# Substitutions in a nanobody against Gyeongsanvirus internal virion protein A

The target was internal virion protein A from Gyeongsanvirus, possibly a single domain of it: MNGLPSEMNLLLGFRTSNRLYAVVWGEEIVAVFGIGGVPGVIGFPWMLASPSLSKIRKSFLRECREYVAGMLQEYRHLENYVWAKNEVHIQWLKWLGFEFEPAAPFGINDEPFHRFYRSM

The starting nanobody, numbered sequentially along its chain, was: QVQLVESGGGLVQPGGSLRLSCAASGFTLRDRYSSWVRQAPGEGFEWVSSIRGKGHTSDGDSAKGRFTTSRDDAKNTLYLQMSNLQPEDTGVYYCATVEMVDGRPLDVSWGQGTQVTVSS

Modelled complex:
């Protein structure tokens, strides 16, 4: 089996005060992540991932620490919300150094979400 | 056409109170992640507080215990109730909004700011 590519390819995208990255493994996009917000004040990191991302999980998370550090330098405070039942993403965010508020109802169905955050 | 207009600033004595307003037009504030941001003379921007969704708020260190952020959906207006103001609270206060789609930030809008001066 071919393992992971020797490097994950990232495609830098830009949309008004935003950064967007695609995580490519072989010819497949396995995740898209990014950040937007108010530079110097508050940023909102986000990610959409396919199940295929699990095949390169360690490499991806290792790379993410450097991206999170850069996001903190650019925005100074990072936050967003994660569904409380998304145990995998919660563990990833904790490993990346985010702090969490207790779950509270959000959204149309009042599903439980955690606010996660990290400040410089 | 998207607009944010802050008002309610002024000169107050230490220990005083002010209520800032941010009137939005061209979009619905309930659909945005909205923040109060301030800038003291000669300094960078500082996150004060945020509100999103059904009225969930987050406070920066400078706002905890003294400032309350709220939103009137019928008037499409953000408020910042400030109490026990001190000279270090002097600065220009802005509202900034981030359009969010499924937790992803898209566009950022800023107001022009309103001056708050706390003089001894």
């Amino acid at each position: 089996m071919n393992g992971l590519p020797s490097e994950m390819n990232l495609l830098l995208g830009f949309r008004t005060s935003n950064r967007l990255y695609a995580v490519v493994w072989g010819e497949e996009i396995v995740a898209v992540f990014g950040i937007g917000g108010v530079p110097g004040v508050i940023g909102f990191p986000w990610m959409l991932a396919s199940p295929s991302l699990s095949k390169i999980r360690k490499s991806f998370l290792r790379e993410c620490r450097e991206y999170v550090a850069g996001m903190l330098q650019e925005y100074r405070h990072l936050e967003n919300y994660v569904w409380a039942k998304n145990e995998v993403h919660i563990q990833w965010l904790k490993w990346l150094g985010f702090e969490f508020e207790p779950a509270a109802p959000f959204g149309i169905n009042d599903e439980p979400f955690h606010r996660f955050y990290r400040s410089m | 056409q998207v607009q944010l207009v802050e008002s309610g600033g002024g000169l107050v004595q230490p220990g005083g109170s002010l209520r800032l307003s941010c009137a939005a037009s061209g979009f619905t504030l309930r659909d945005r992640y909205s923040s109060w941001v301030r800038q003291a003379p000669g300094e960078g921007f500082e996150w004060v507080s945020s509100i999103r969704g059904k009225g969930h708020t987050s406070d920066g260190d400078s706002a905890k215990g003294r400032f309350t952020t709220s939103r009137d959906d019928a008037k499409n207006t953000l408020y910042l109730q400030m109490s026990n103001l001190q000279p270090e609270d002097t600065g220009v206060y802005y509202c900034a909004t981030v359009e969010m789609v499924d937790g992803r930030p898209l566009d950022v809008s800023w107001g022009q700011g309103t001056q708050v001066t706390v003089s001894s």

However plausible they seem, all structures and binding effects described here were computed, not measured.

## R104F+P105N

The first mutant, R104F+P105N in CDR3, was far less likely to bind than the starting design, by the model. Binder R104 had rested against target W46, while binder P105 had fitted against target G36, F44 and W46 and made a backbone hydrogen bond to target N18. The mutant could not be placed reliably on the target. Losing proline's rigid ring beside two aromatic side chains may have been costly, but either substitution could have been responsible. The starting design remained the incumbent.

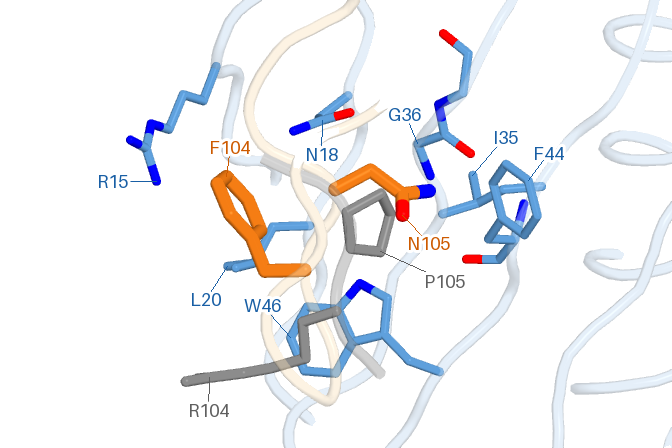
R104F+P105N is overlaid on the earlier pose near target N18, G36, F44 and W46, with old side chains gray, new ones orange and target residues blue. The close-ups each come from a single predicted structure, whose polar contacts are dashed; the discussion ignores those that don't recur across predictions.

## G103R

G103R, also in CDR3, was predicted to strengthen binding. Glycine had offered only a backbone hydrogen bond to target N80. Arginine kept it, added a hydrogen bond to the backbone of target Y81, and lay against target Y81, F106 and F113. Its long chain and flat guanidinium group suit aromatic surfaces, although the extra hydrogen bond could also have explained the gain. This mutant became the incumbent.

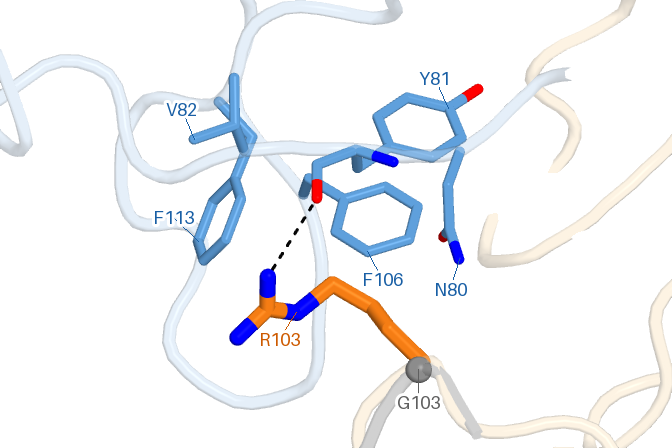
G103R is shown with target N80, Y81, F106 and F113.

## S35Y+P105T

With S35Y+P105T, computed binding fell steeply, and the pair was dropped. Binder S35 in CDR1 had only grazed target I42, whereas binder P105 had sat against target G36, F44 and W46. No dependable arrangement of the complex emerged. Tyrosine may have been too bulky, or threonine a poor stand-in for the proline ring; the two effects could not be separated.

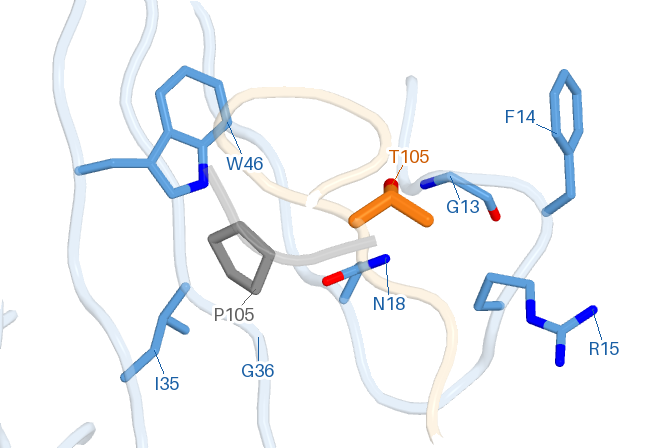
P105T is overlaid on the earlier pose beside target N18, G36 and W46.

## H56N

H56N in CDR2 left computed binding essentially unchanged. In the incumbent, histidine only brushed target Y81 and P105, and asparagine made similarly faint contact with these and with target F106. Neither side chain appeared to contribute much, and histidine stayed.

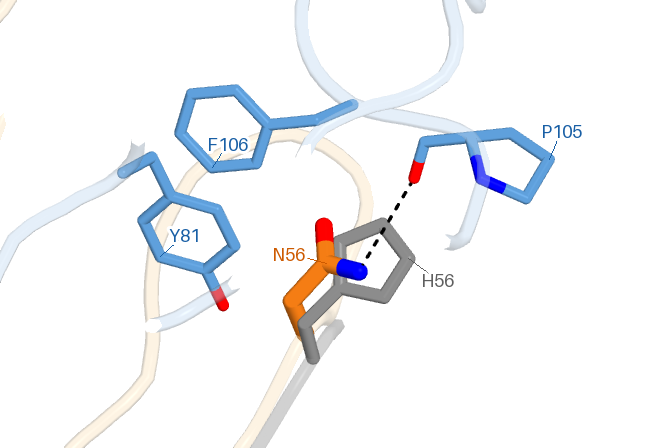
H56N is shown near target Y81, P105 and F106.

## V98T+V108T

The CDR3 mutant V98T+V108T was a better predicted binder and became the incumbent. Threonine is close to valine in shape but replaces a methyl group with a hydroxyl. At binder position 98, it preserved the contact with target F44. At position 108, nonpolar contact with target G37 and V38 gave way to a hydrogen bond to the G37 backbone. That bond was a plausible source of the gain, though this mutant alone could not establish it.

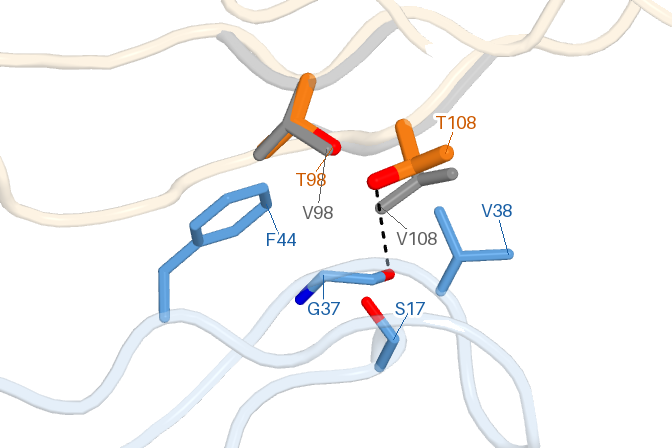
V98T+V108T is shown with target G37, V38 and F44.

## Y33V

Computed binding went up with Y33V in CDR1, and the substitution was carried forward. Tyrosine had contacted target F44 and E79 and hydrogen-bonded to the latter; valine kept only the F44 contact.

The benefit may have come through its neighbours. Binder R52 exchanged a hydrogen bond to target Y81 for one to target N80 and no longer sat near the like charge of target R115, while binder H56 settled against target F106. A residue can thus lose contacts of its own while the modelled interface improves.

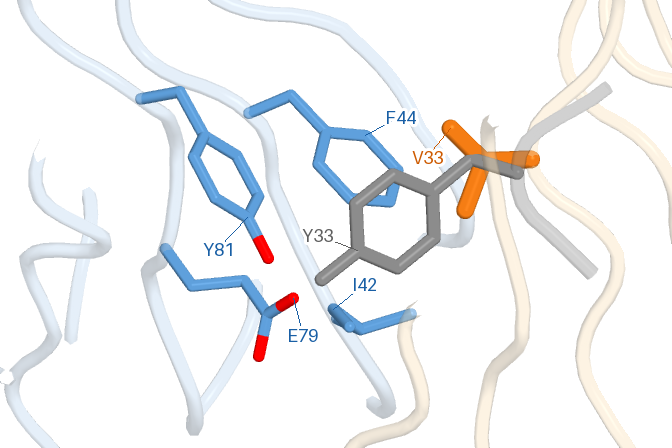
Y33V is shown among target I42, F44, E79 and Y81.

## R52Y

The CDR2 mutant R52Y was about as likely to bind as the incumbent, by the model. Tyrosine maintained arginine's contacts with target Y81 and F106, but hydrogen-bonded to target E79 instead of N80 and also leaned on E79. The exchange seemed an even one, since both side chains pair a flat surface with a polar end. R52 was retained.

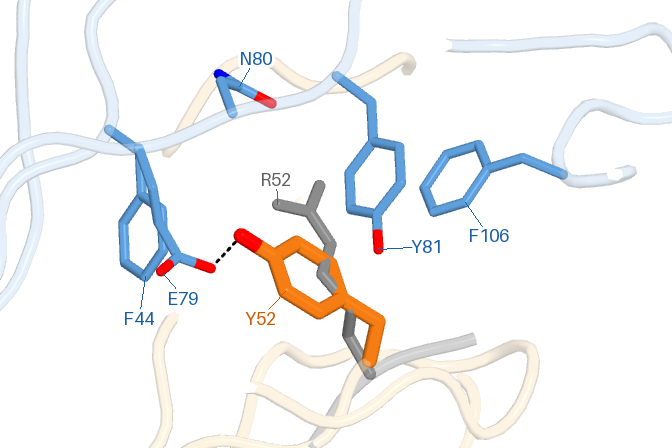
R52Y is shown with target E79, N80, Y81 and F106.

## R103N

R103N in CDR3 made little difference to computed binding. Asparagine preserved the hydrogen bonds to target N80 and the Y81 backbone but gave up the packing against target Y81, F106 and F113. Binder R104 also lost touch with target L48. This suggested that the hydrogen bonds mattered more at position 103 than arginine's reach across the aromatic rings. The incumbent kept R103.

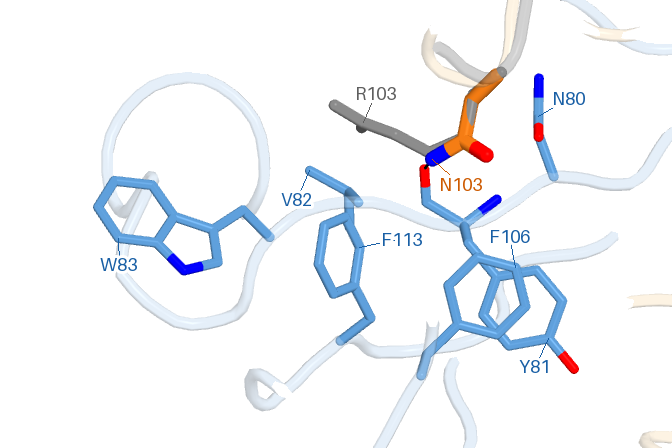
R103N is shown beside target N80, Y81, F106 and F113.

## H56N in the V33 background

Tried on the newer incumbent, H56N was predicted neither to strengthen nor to weaken binding appreciably. By now binder H56 hydrogen-bonded to the backbone of target P105 and rested on target F106. Asparagine did both, probably because its amide can donate a hydrogen bond much as histidine's ring does. H56 stayed.

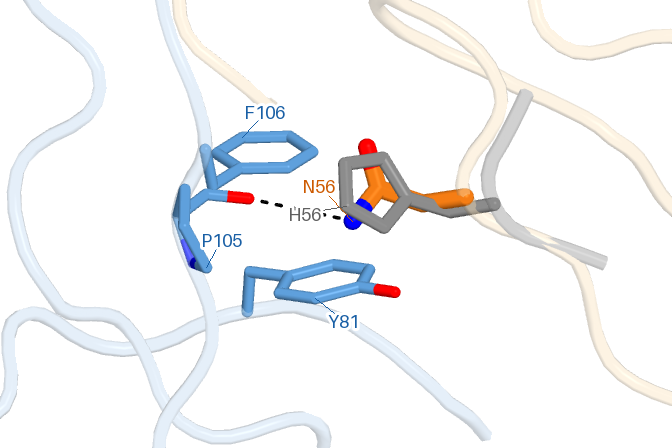
H56N is shown alongside target Y81, P105 and F106.

## H56V+T98H

H56V+T98H, spanning CDR2 and CDR3, gave a much poorer predicted binder and was discarded. Valine, with no polar group in its side chain, lost the bond to target P105 and touched target A104 instead of F106. Binder H98 still met target F44, but binder V33 moved from F44 to target Y81 and F106, and framework W47 lost target V41 and I42. A new salt bridge from binder R52 to target E101 apparently did not compensate. Neither substitution could be blamed individually.

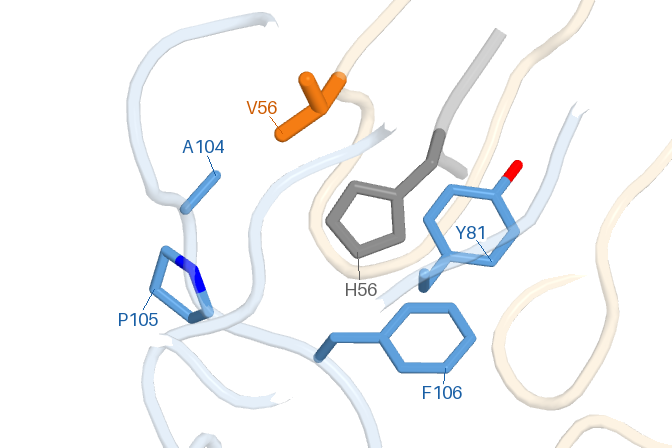
H56V is shown with target Y81, A104, P105 and F106.

## T98V

Computed binding held roughly steady with the CDR3 reversion T98V. Valine contacted target F44, as threonine had, and also reached target G37. Because the hydroxyl at position 98 seemed dispensable, the earlier gain from V98T+V108T probably came from binder T108. The incumbent kept T98.

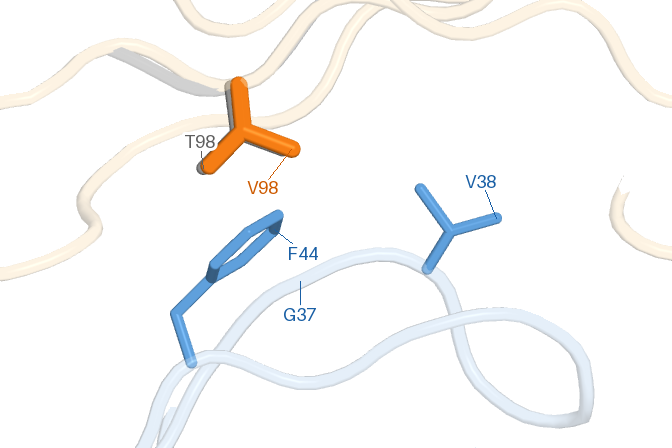
T98V is shown next to target G37, V38 and F44.

## R52Q+R104S

R52Q+R104S was predicted to weaken binding greatly and was not kept. In CDR2, glutamine still lay against target Y81 and F106 but hydrogen-bonded to the backbone of target P105 instead of to N80. In CDR3, binder R104 had covered target W46 and L48, whereas the short serine scarcely reached W46. Binder L106 also lost its backbone bond to target N18. A loosened CDR3 was a reasonable explanation, though R52Q may have contributed.

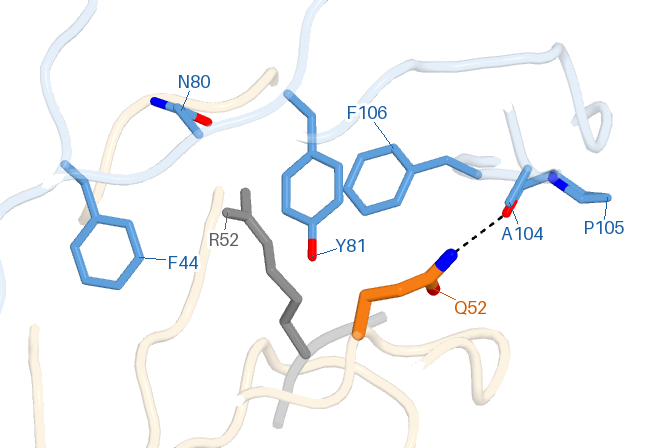
R52Q is shown with target N80, Y81, P105 and F106.

## V33L

Computed binding dropped sharply with V33L in CDR1, so valine stayed. Leucine contacted target F44 just as valine had. Binder R104 lost target L48, but that had also happened with R103N at no evident cost, so the contacts did not explain the drop. Nor did size alone, since earlier designs had accommodated the larger tyrosine.

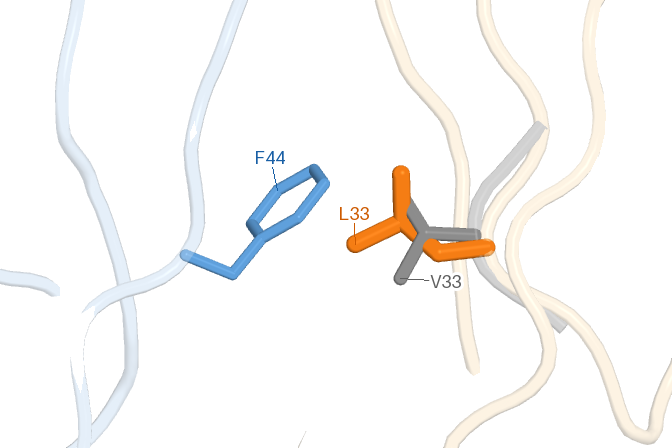
V33L is shown against target F44.

## V33P+T98L

By the model, V33P+T98L was far less likely to bind, and the incumbent stood. Binder V33 in CDR1 and T98 in CDR3 had both touched target F44, and the mutant yielded no trustworthy complex for comparison. Proline might have distorted the backbone, or leucine might have crowded F44, but neither was tested alone.

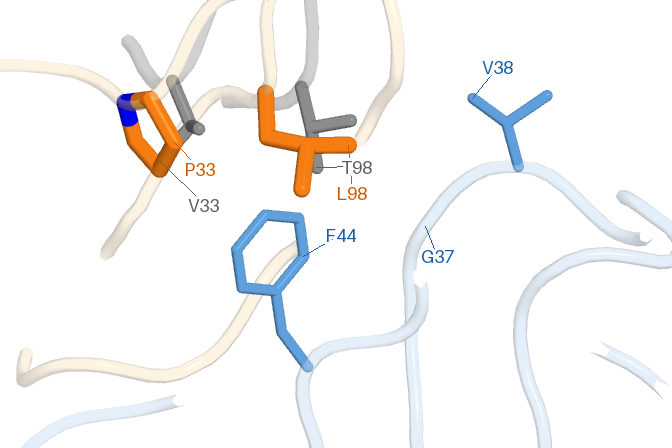
V33P+T98L is overlaid on the earlier pose near target G37, V38 and F44.

## P105M

P105M in CDR3 produced a far poorer predicted binder, with no reliable placement on the target, and was rejected. This time the loss of binder P105 was isolated. Proline restricts the backbone and presents a compact ring, which probably suited the surface formed by target G36, F44 and W46. Flexible methionine could not replace it despite being hydrophobic, consistent with the double mutants carrying asparagine or threonine there.

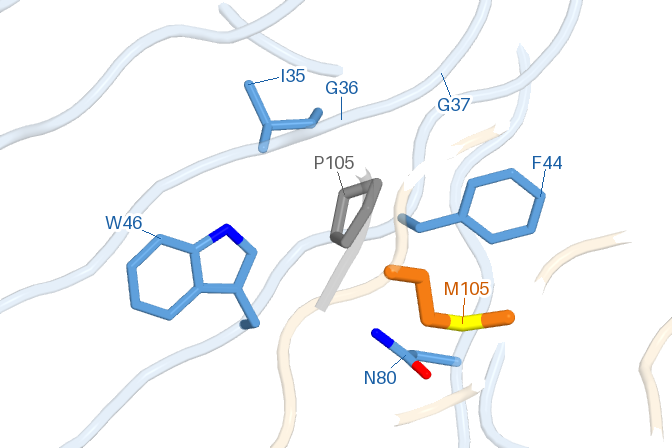
P105M is overlaid on the earlier pose among target G36, F44 and W46.

## R103S+L106F

The CDR3 pair R103S+L106F was predicted to weaken binding severely and was set aside. Serine kept the bonds to target N80 and Y81 but lost arginine's aromatic contacts. The new phenylalanine made no lasting contact, whereas binder L106 had bonded through its backbone to target N18.

Elsewhere, binder W47 left target V41 and I42 for R115, and binder R52 lost its bond to target N80, although binder F45 reached target G40 and binder S50 bonded to target E79. Since serine's contacts resembled those of the tolerated asparagine, L106F was the likelier, though unproven, cause.

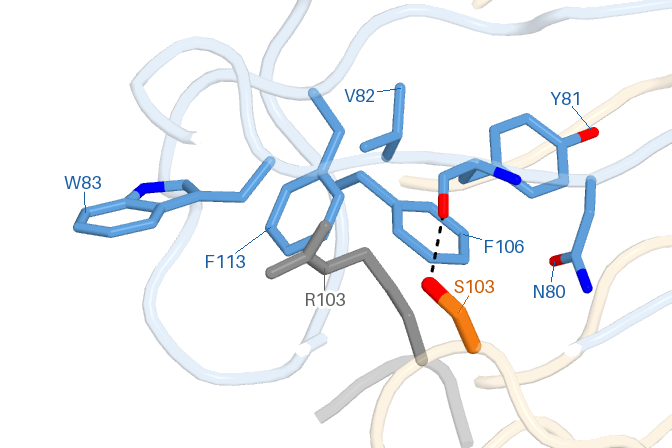
R103S is shown with target N80, Y81, F106 and F113.

## A96G

A96G, at the base of CDR3, sent computed binding far down, and alanine was retained. Its contact with target V38 had been marginal, and glycine made no stable one, yet the whole nanobody shifted. Binder W47 lost target V41 and I42, and binder R52 lost its bond to target N80. Binder H56 instead met target A104, and binder S58 bonded to target E101 and R115. Alanine may have helped support the loop in a way that the more flexible glycine could not.

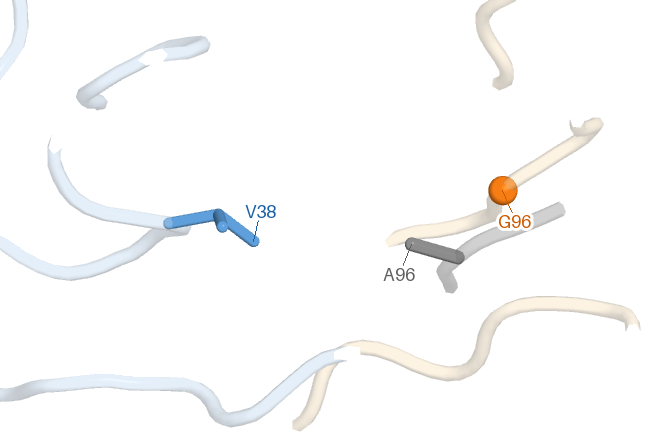
A96G is shown near target V38.

## The final design

The best design combined Y33V+V98T+G103R+V108T and was a far better predicted binder than the start, with a confidently modelled interface. Its sequence was: QVQLVESGGGLVQPGGSLRLSCAASGFTLRDRVSSWVRQAPGEGFEWVSSIRGKGHTSDGDSAKGRFTTSRDDAKNTLYLQMSNLQPEDTGVYYCATTEMVDRRPLDTSWGQGTQVTVSS

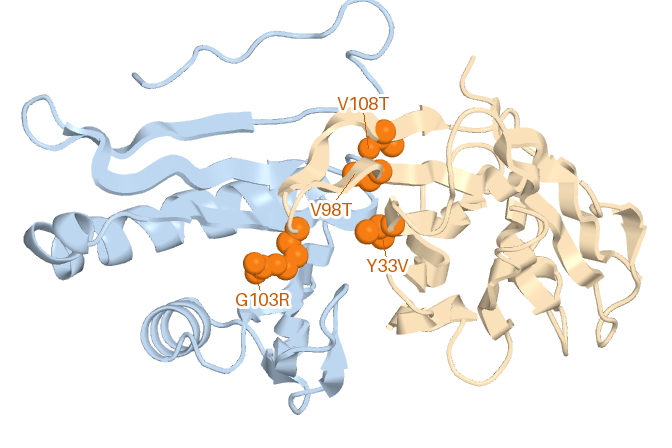
The final complex is shown with the target pale blue, the binder pale orange and the side chains of Y33V+V98T+G103R+V108T as orange spheres.

## What the predictions favored

The predictions favored a close fit around target F44 and W46. Binder P105 was the clearest requirement there, joined by V33, M100 and either threonine or valine at 98, while the long R104 covered target W46 and L48. Hydrophobic framework residues completed the surface: binder V37, F45 and W47 on target V41, and binder W110 on target V38.

Hydrogen bonds to the target's backbone also appeared useful, from arginine or asparagine at binder position 103 to target Y81, and probably from binder T108 to target G37. CDR2 allowed some choice among flat, polar side chains, with arginine or tyrosine at 52 and histidine or asparagine at 56. Binder K54 formed a salt bridge with target D110, though its importance went untested.

The predictions disfavored replacing binder P105, or placing leucine at 33 or glycine at 96. Larger residues at 98, valine at 56, tyrosine at 35, phenylalanine at 106 and replacements of R104 were also suspect, but appeared only in pairs. Every mutant seen to pull binder W47 away from target V41 and I42 was a much poorer predicted binder, whatever contacts it gained in exchange.